Engineer: The target is a UBP-type domain-containing protein from Physcomitrium patens: MASGSTTAGEETGYDFVGEISGWVEAYIECPHLHHLNGVTQSLPQFDALCSVCKNPNENWLCLCCHEVFCSRFINGHMLAHFKDANHPLAAGFRDLSVWCFECDHYLDAQVISQLRPIFEALHLMKFGDPAPPRAELRSGDPITLQLS

The starting minibinder is: QLSREQIEKFAEKLIEVVKSVVTPEQGEEIKRETEKEAEELGMSGEQIHFTFLDKALGKVSKVMRYKLLYLLQVYRRMVRRP

Where does it sit?

Analyst: Mainly its fourth helix lies across the target, meeting a hydrophobic patch around F16 and I20, the charged R94 and D95, and F127 and D129. Its tail reaches the target's W60 and W99. All structures here are predictions, and every effect on binding is computed from them, not measured.

Engineer: What does R81->P do in the binder's tail?

Analyst: Computed binding goes up. The arginine only grazes the target's F73, W99 and Y106, whereas proline packs on R72 and W99 and makes a backbone hydrogen bond to R72. Its rigid ring may steady the tail. This candidate becomes the parent.

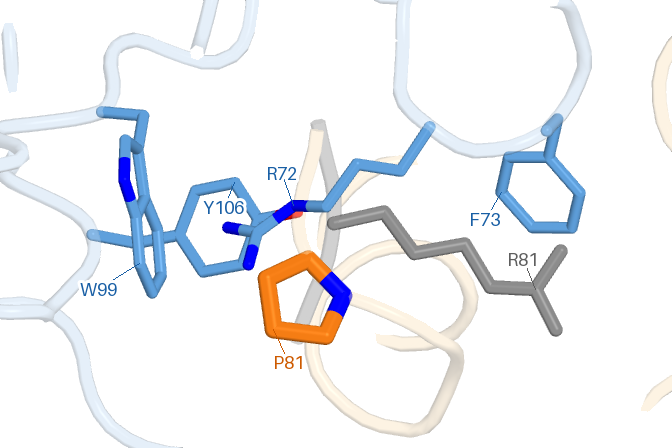
R81->P beside R72, F73, W99 and Y106, with the old side chain gray, the new one orange and target residues blue. These views use one predicted model apiece and draw its polar contacts as dashes; the text goes by what most predictions agree on, which may be fewer bonds.

Engineer: And R76->L, in helix 4?

Analyst: Predicted binding is sharply reduced. Arginine forms salt bridges with the target's E58 and D95 and packs on W60 and Y106. Leucine merely packs on R94 and D95. Binder R80 picks up E58, but that apparently cannot replace a long cation between the acids.

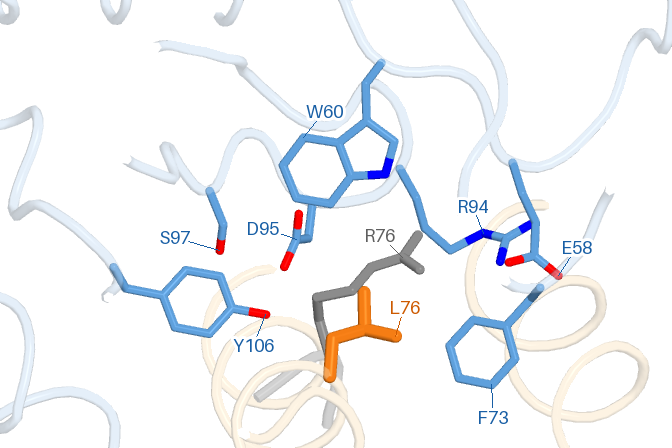
R76->L with target E58, W60, D95 and Y106.

Engineer: What about F50->A/Y66->W, in helices 3 and 4?

Analyst: The pair is expected to reduce affinity greatly, and no reliable complex emerges. In the parent, F50 only brushes the target, while Y66 hydrogen-bonds to the target's P130 backbone and packs on P132 and L137. Either substitution could be responsible.

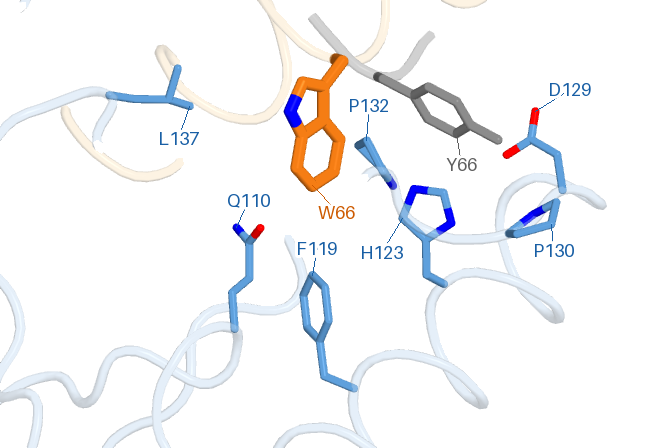
Y66->W near target H123, P130, P132 and L137.

Engineer: How does L71->I fare in helix 4?

Analyst: Computed binding goes down steeply. Leucine has no stable contact in the parent, and isoleucine gains the target's F16, I143 and L145. However, binder R77 and P81 lose their hydrogen bonds to the target. Branching next to the backbone may disturb how the helix sits.

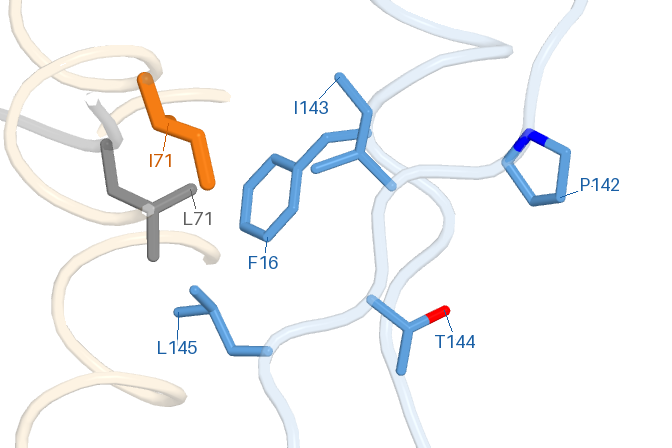
L71->I with target F16, I143 and L145.

Engineer: What happens with E46->N in helix 3?

Analyst: It is predicted to weaken binding. Glutamate packs on the target's F73, which the shorter asparagine seems unable to reach consistently. Binder L69 also slips off target F127.

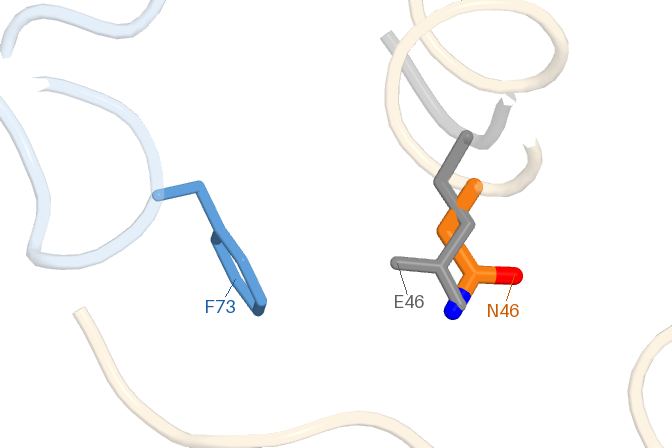
E46->N beside target F73.

Engineer: And L69->Y/Q73->K, both in helix 4?

Analyst: Predicted binding is heavily reduced, and the binder's placement becomes uncertain. In the parent, L69 packs on the target's D95 and F127, and Q73 hydrogen-bonds to the D95 backbone. Larger side chains may not fit here, though their separate effects are unknown.

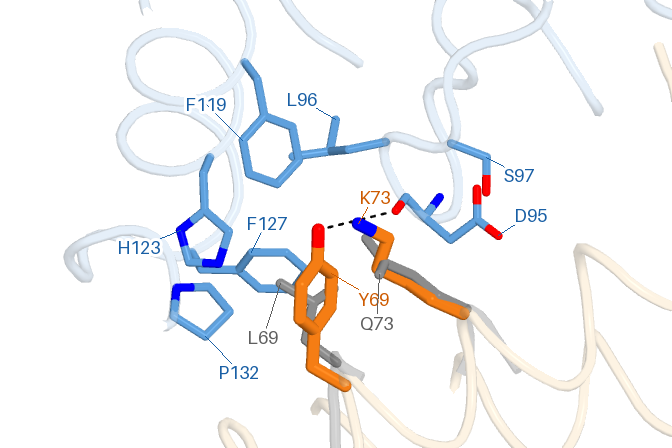
L69->Y/Q73->K near target D95, H123 and F127.

Engineer: What does Q6->E do in helix 1?

Analyst: Computed binding goes down. Neither side chain holds a target contact, so there is no direct explanation. Farther away, binder R76 loses its salt bridge to target E58, and P81 its hydrogen bond.

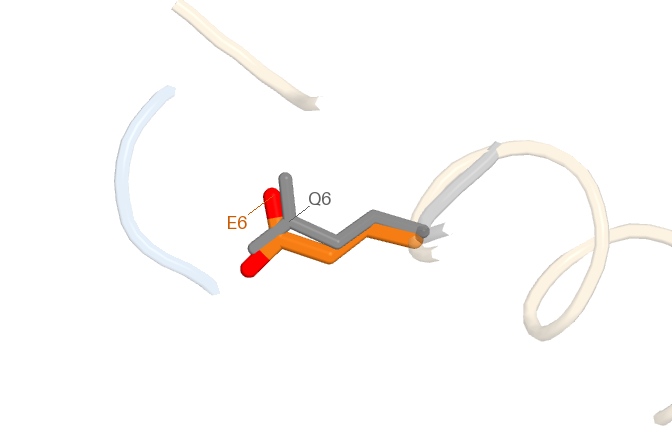
Q6->E, with the old binder overlaid on the new pose and no target residue near enough to draw.

Engineer: What about L2->S/Y66->I, at the N-terminus and in helix 4?

Analyst: Together they are expected to reduce affinity. Serine gives up leucine's packing on the target's W23. Isoleucine keeps target P132 but loses L137 and the hydrogen bond to P130. The binder also shifts, and the cost cannot be divided between the substitutions.

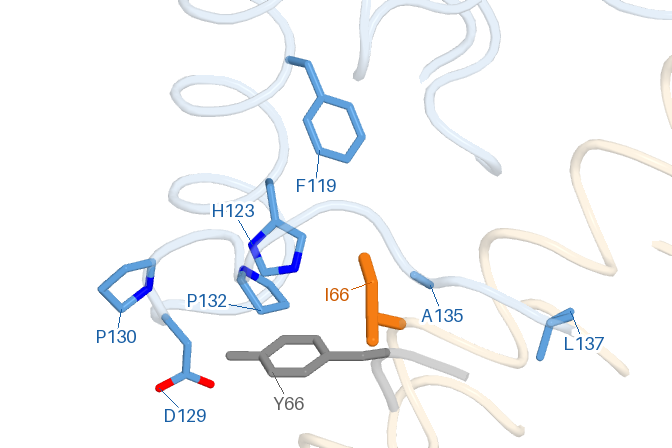
Y66->I with target P130, P132 and L137.

Engineer: How does R77->W do in helix 4?

Analyst: Predicted binding is reduced. Tryptophan keeps the packing on the target's V24 and Y106 and adds E25, A26 and D108, but arginine's hydrogen bond to the V24 backbone disappears. That bond, or a positive charge near these acids, may be worth more than extra surface.

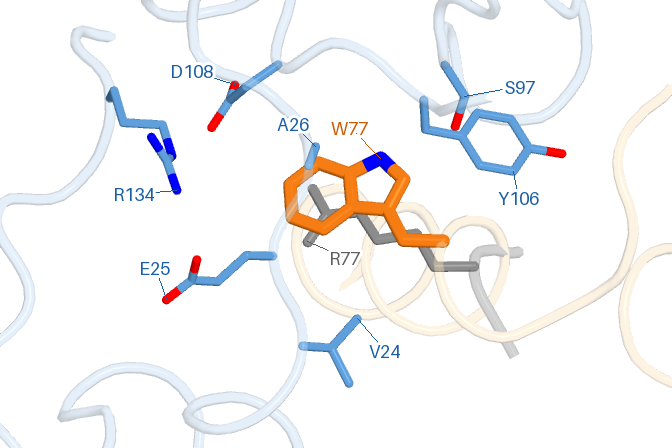
R77->W with target V24, E25, A26, Y106 and D108.

Engineer: And its neighbor, M78->V?

Analyst: This is predicted to weaken binding considerably. Methionine packs on the target's W23, while valine meets I20 instead. Binder V79 and P81 also lose contacts, suggesting that a short, branched residue at the helix end unsettles the tail.

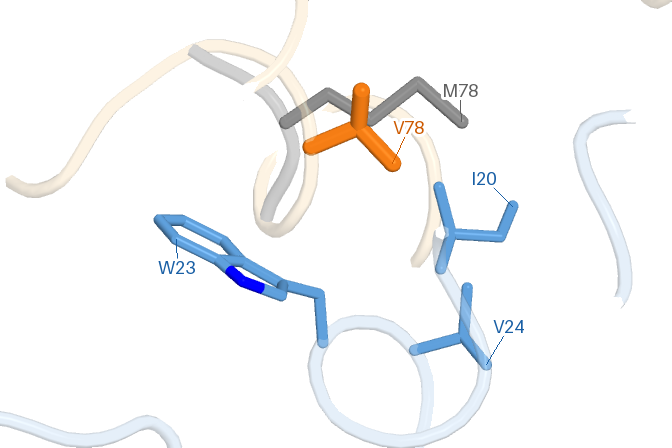
M78->V among target I20, W23 and V24.

Engineer: What about M78->H?

Analyst: Computed binding drops a long way. Histidine keeps target W23 and adds packing and a hydrogen bond at V24, but the binder moves and its R76 loses target E58. Taken with valine, this suggests that the hydrophobic patch suits methionine's flexible, unbranched chain.

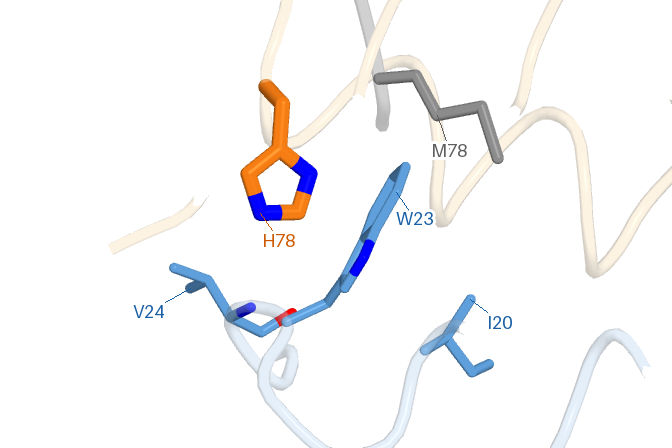
M78->H among target I20, W23 and V24.

Engineer: What does R80->Y do in the tail?

Analyst: It is expected to reduce affinity. Arginine packs on the target's R72 and F73. Tyrosine keeps F73 and gains a backbone hydrogen bond to Y106, but leaves R72, and binder V79 comes off F73. The exchange appears to cost more than it returns.

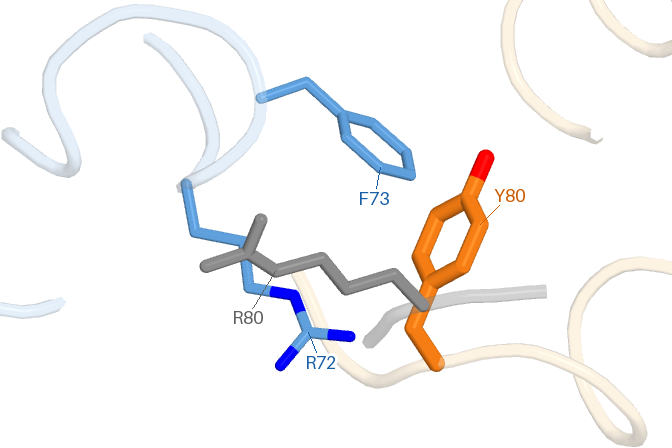
R80->Y beside target R72 and F73.

Engineer: And E37->R/M43->L, in helix 2 and the following loop?

Analyst: Computed binding goes down. E37 forms a salt bridge with the target's R94, whereas arginine only skims P56. Position 43 makes little contact either way. Binder D54 and R76 lose salt bridges too. Reversing the charge near R94 is a plausible cause, but it is not tested alone.

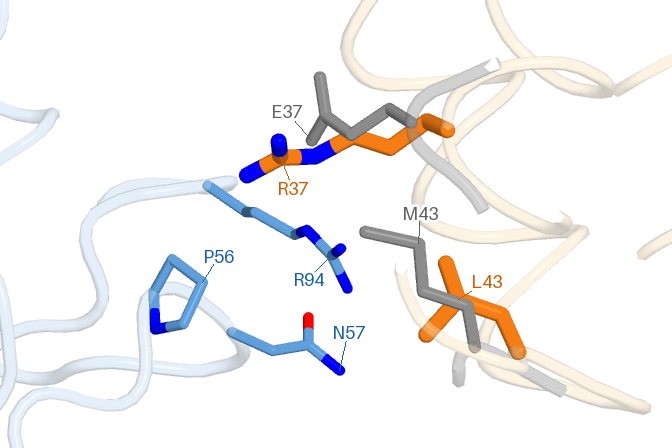
E37->R/M43->L near target P56, N57 and R94.

Engineer: How does L41->Y fare in helix 2?

Analyst: It is predicted to strengthen binding. Leucine packs on the target's P56, and tyrosine covers both P56 and N57. A broad ring with a polar tip probably suits this partly polar loop. The candidate is the new parent.

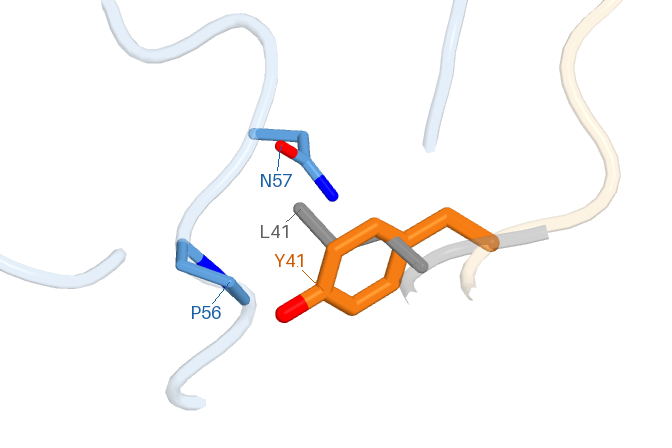
L41->Y beside target P56 and N57.

Engineer: What about L2->P at the N-terminus?

Analyst: Predicted binding is reduced. In this parent, leucine packs on the target's I20, while proline lies on W23. Binder helix 1 gains contacts, but R77 loses its packing on target V24 and M78 on I20. Leucine's reach may help seat the binder here, which also fits the earlier candidate containing serine.

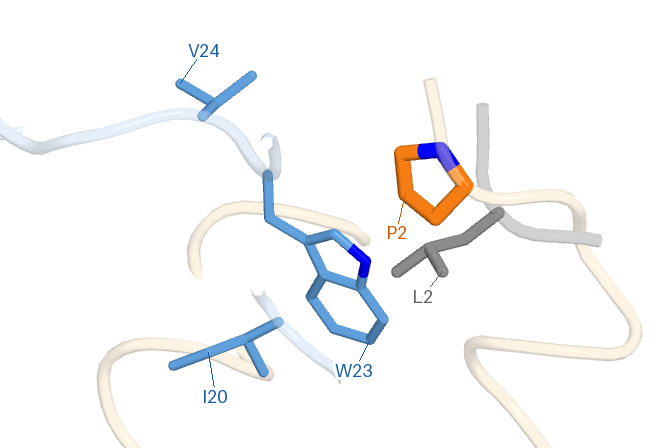
L2->P with target I20, W23 and V24.

Engineer: And Y70->E/L72->F, in helix 4?

Analyst: Computed binding goes up. Position 70 trades the target's L137 for I143. Phenylalanine keeps leucine's contact with target D95 and adds R94, where an aromatic ring can lie against the arginine. Binder F50 gains target E58, although M78 and P81 lose some packing. Neither substitution can be credited alone, and both pass into the parent.

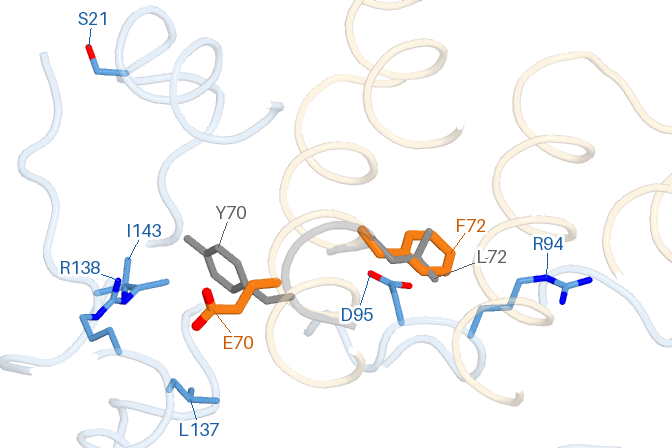
Y70->E/L72->F with target R94, D95, L137 and I143.

Engineer: What does R65->L do in the same helix?

Analyst: It is expected to reduce affinity severely, leaving no trustworthy pose. Arginine packs on the target's F127 and forms a salt bridge with D129. Leucine could supply hydrophobic surface but no charge, so the salt bridge probably matters.

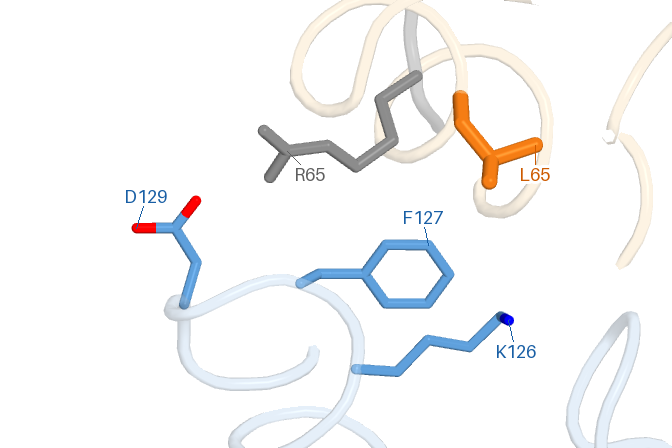
R65->L near target K126, F127 and D129.

Engineer: And K13->M, in helix 1?

Analyst: Predicted binding is essentially unchanged. Neither residue keeps a steady target contact in this context, which fits the outcome, although binder F10 and E70 lose packing. The parent keeps lysine.

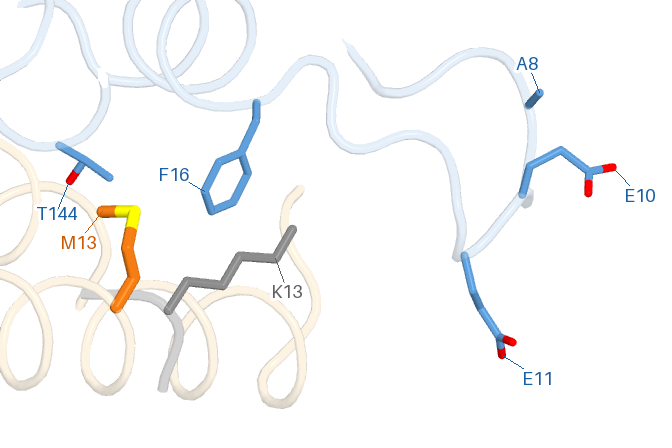
K13->M near target E10, E11 and F16.

Engineer: Which design comes out best overall?

Analyst: The one carrying L41->Y/Y70->E/L72->F/R81->P. Its predicted binding is greatly improved over the start, and its interface is modelled with confidence: QLSREQIEKFAEKLIEVVKSVVTPEQGEEIKRETEKEAEEYGMSGEQIHFTFLDKALGKVSKVMRYKLLELFQVYRRMVRPP

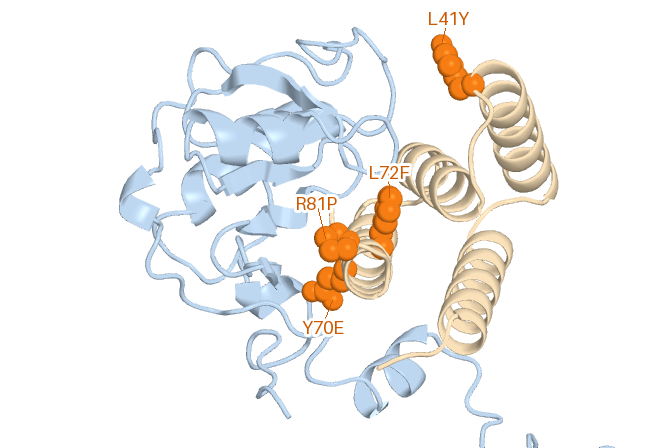
The final complex, with the target pale blue, the binder pale orange and side chains that differ from the start as orange spheres.

Engineer: So what does this target want from a binder?

Analyst: The predictions favor an interface carried by helix 4, with arginines at 65 for the target's F127 and D129, at 76 for E58 and D95, and at 77 for the V24 backbone. Flexible methionine suits binder position 78, and leucine suits 71. Binder Y66, L69 and Q73 are worth keeping, though they are only changed in pairs.

Around that core, they favor proline at 81 against the target's W99, tyrosine at 41 over P56 and N57, and E70 together with F72. Binder L2, E46 and R80 are preferred to their tested replacements, and acids such as E37 and D54 complement the target's R94.

They argue against swapping the key arginines for hydrophobic residues, or putting isoleucine at 71 or valine at 78. Extra local contacts are also a poor guide alone, since several candidates gain them while losing interactions elsewhere, and their computed binding falls.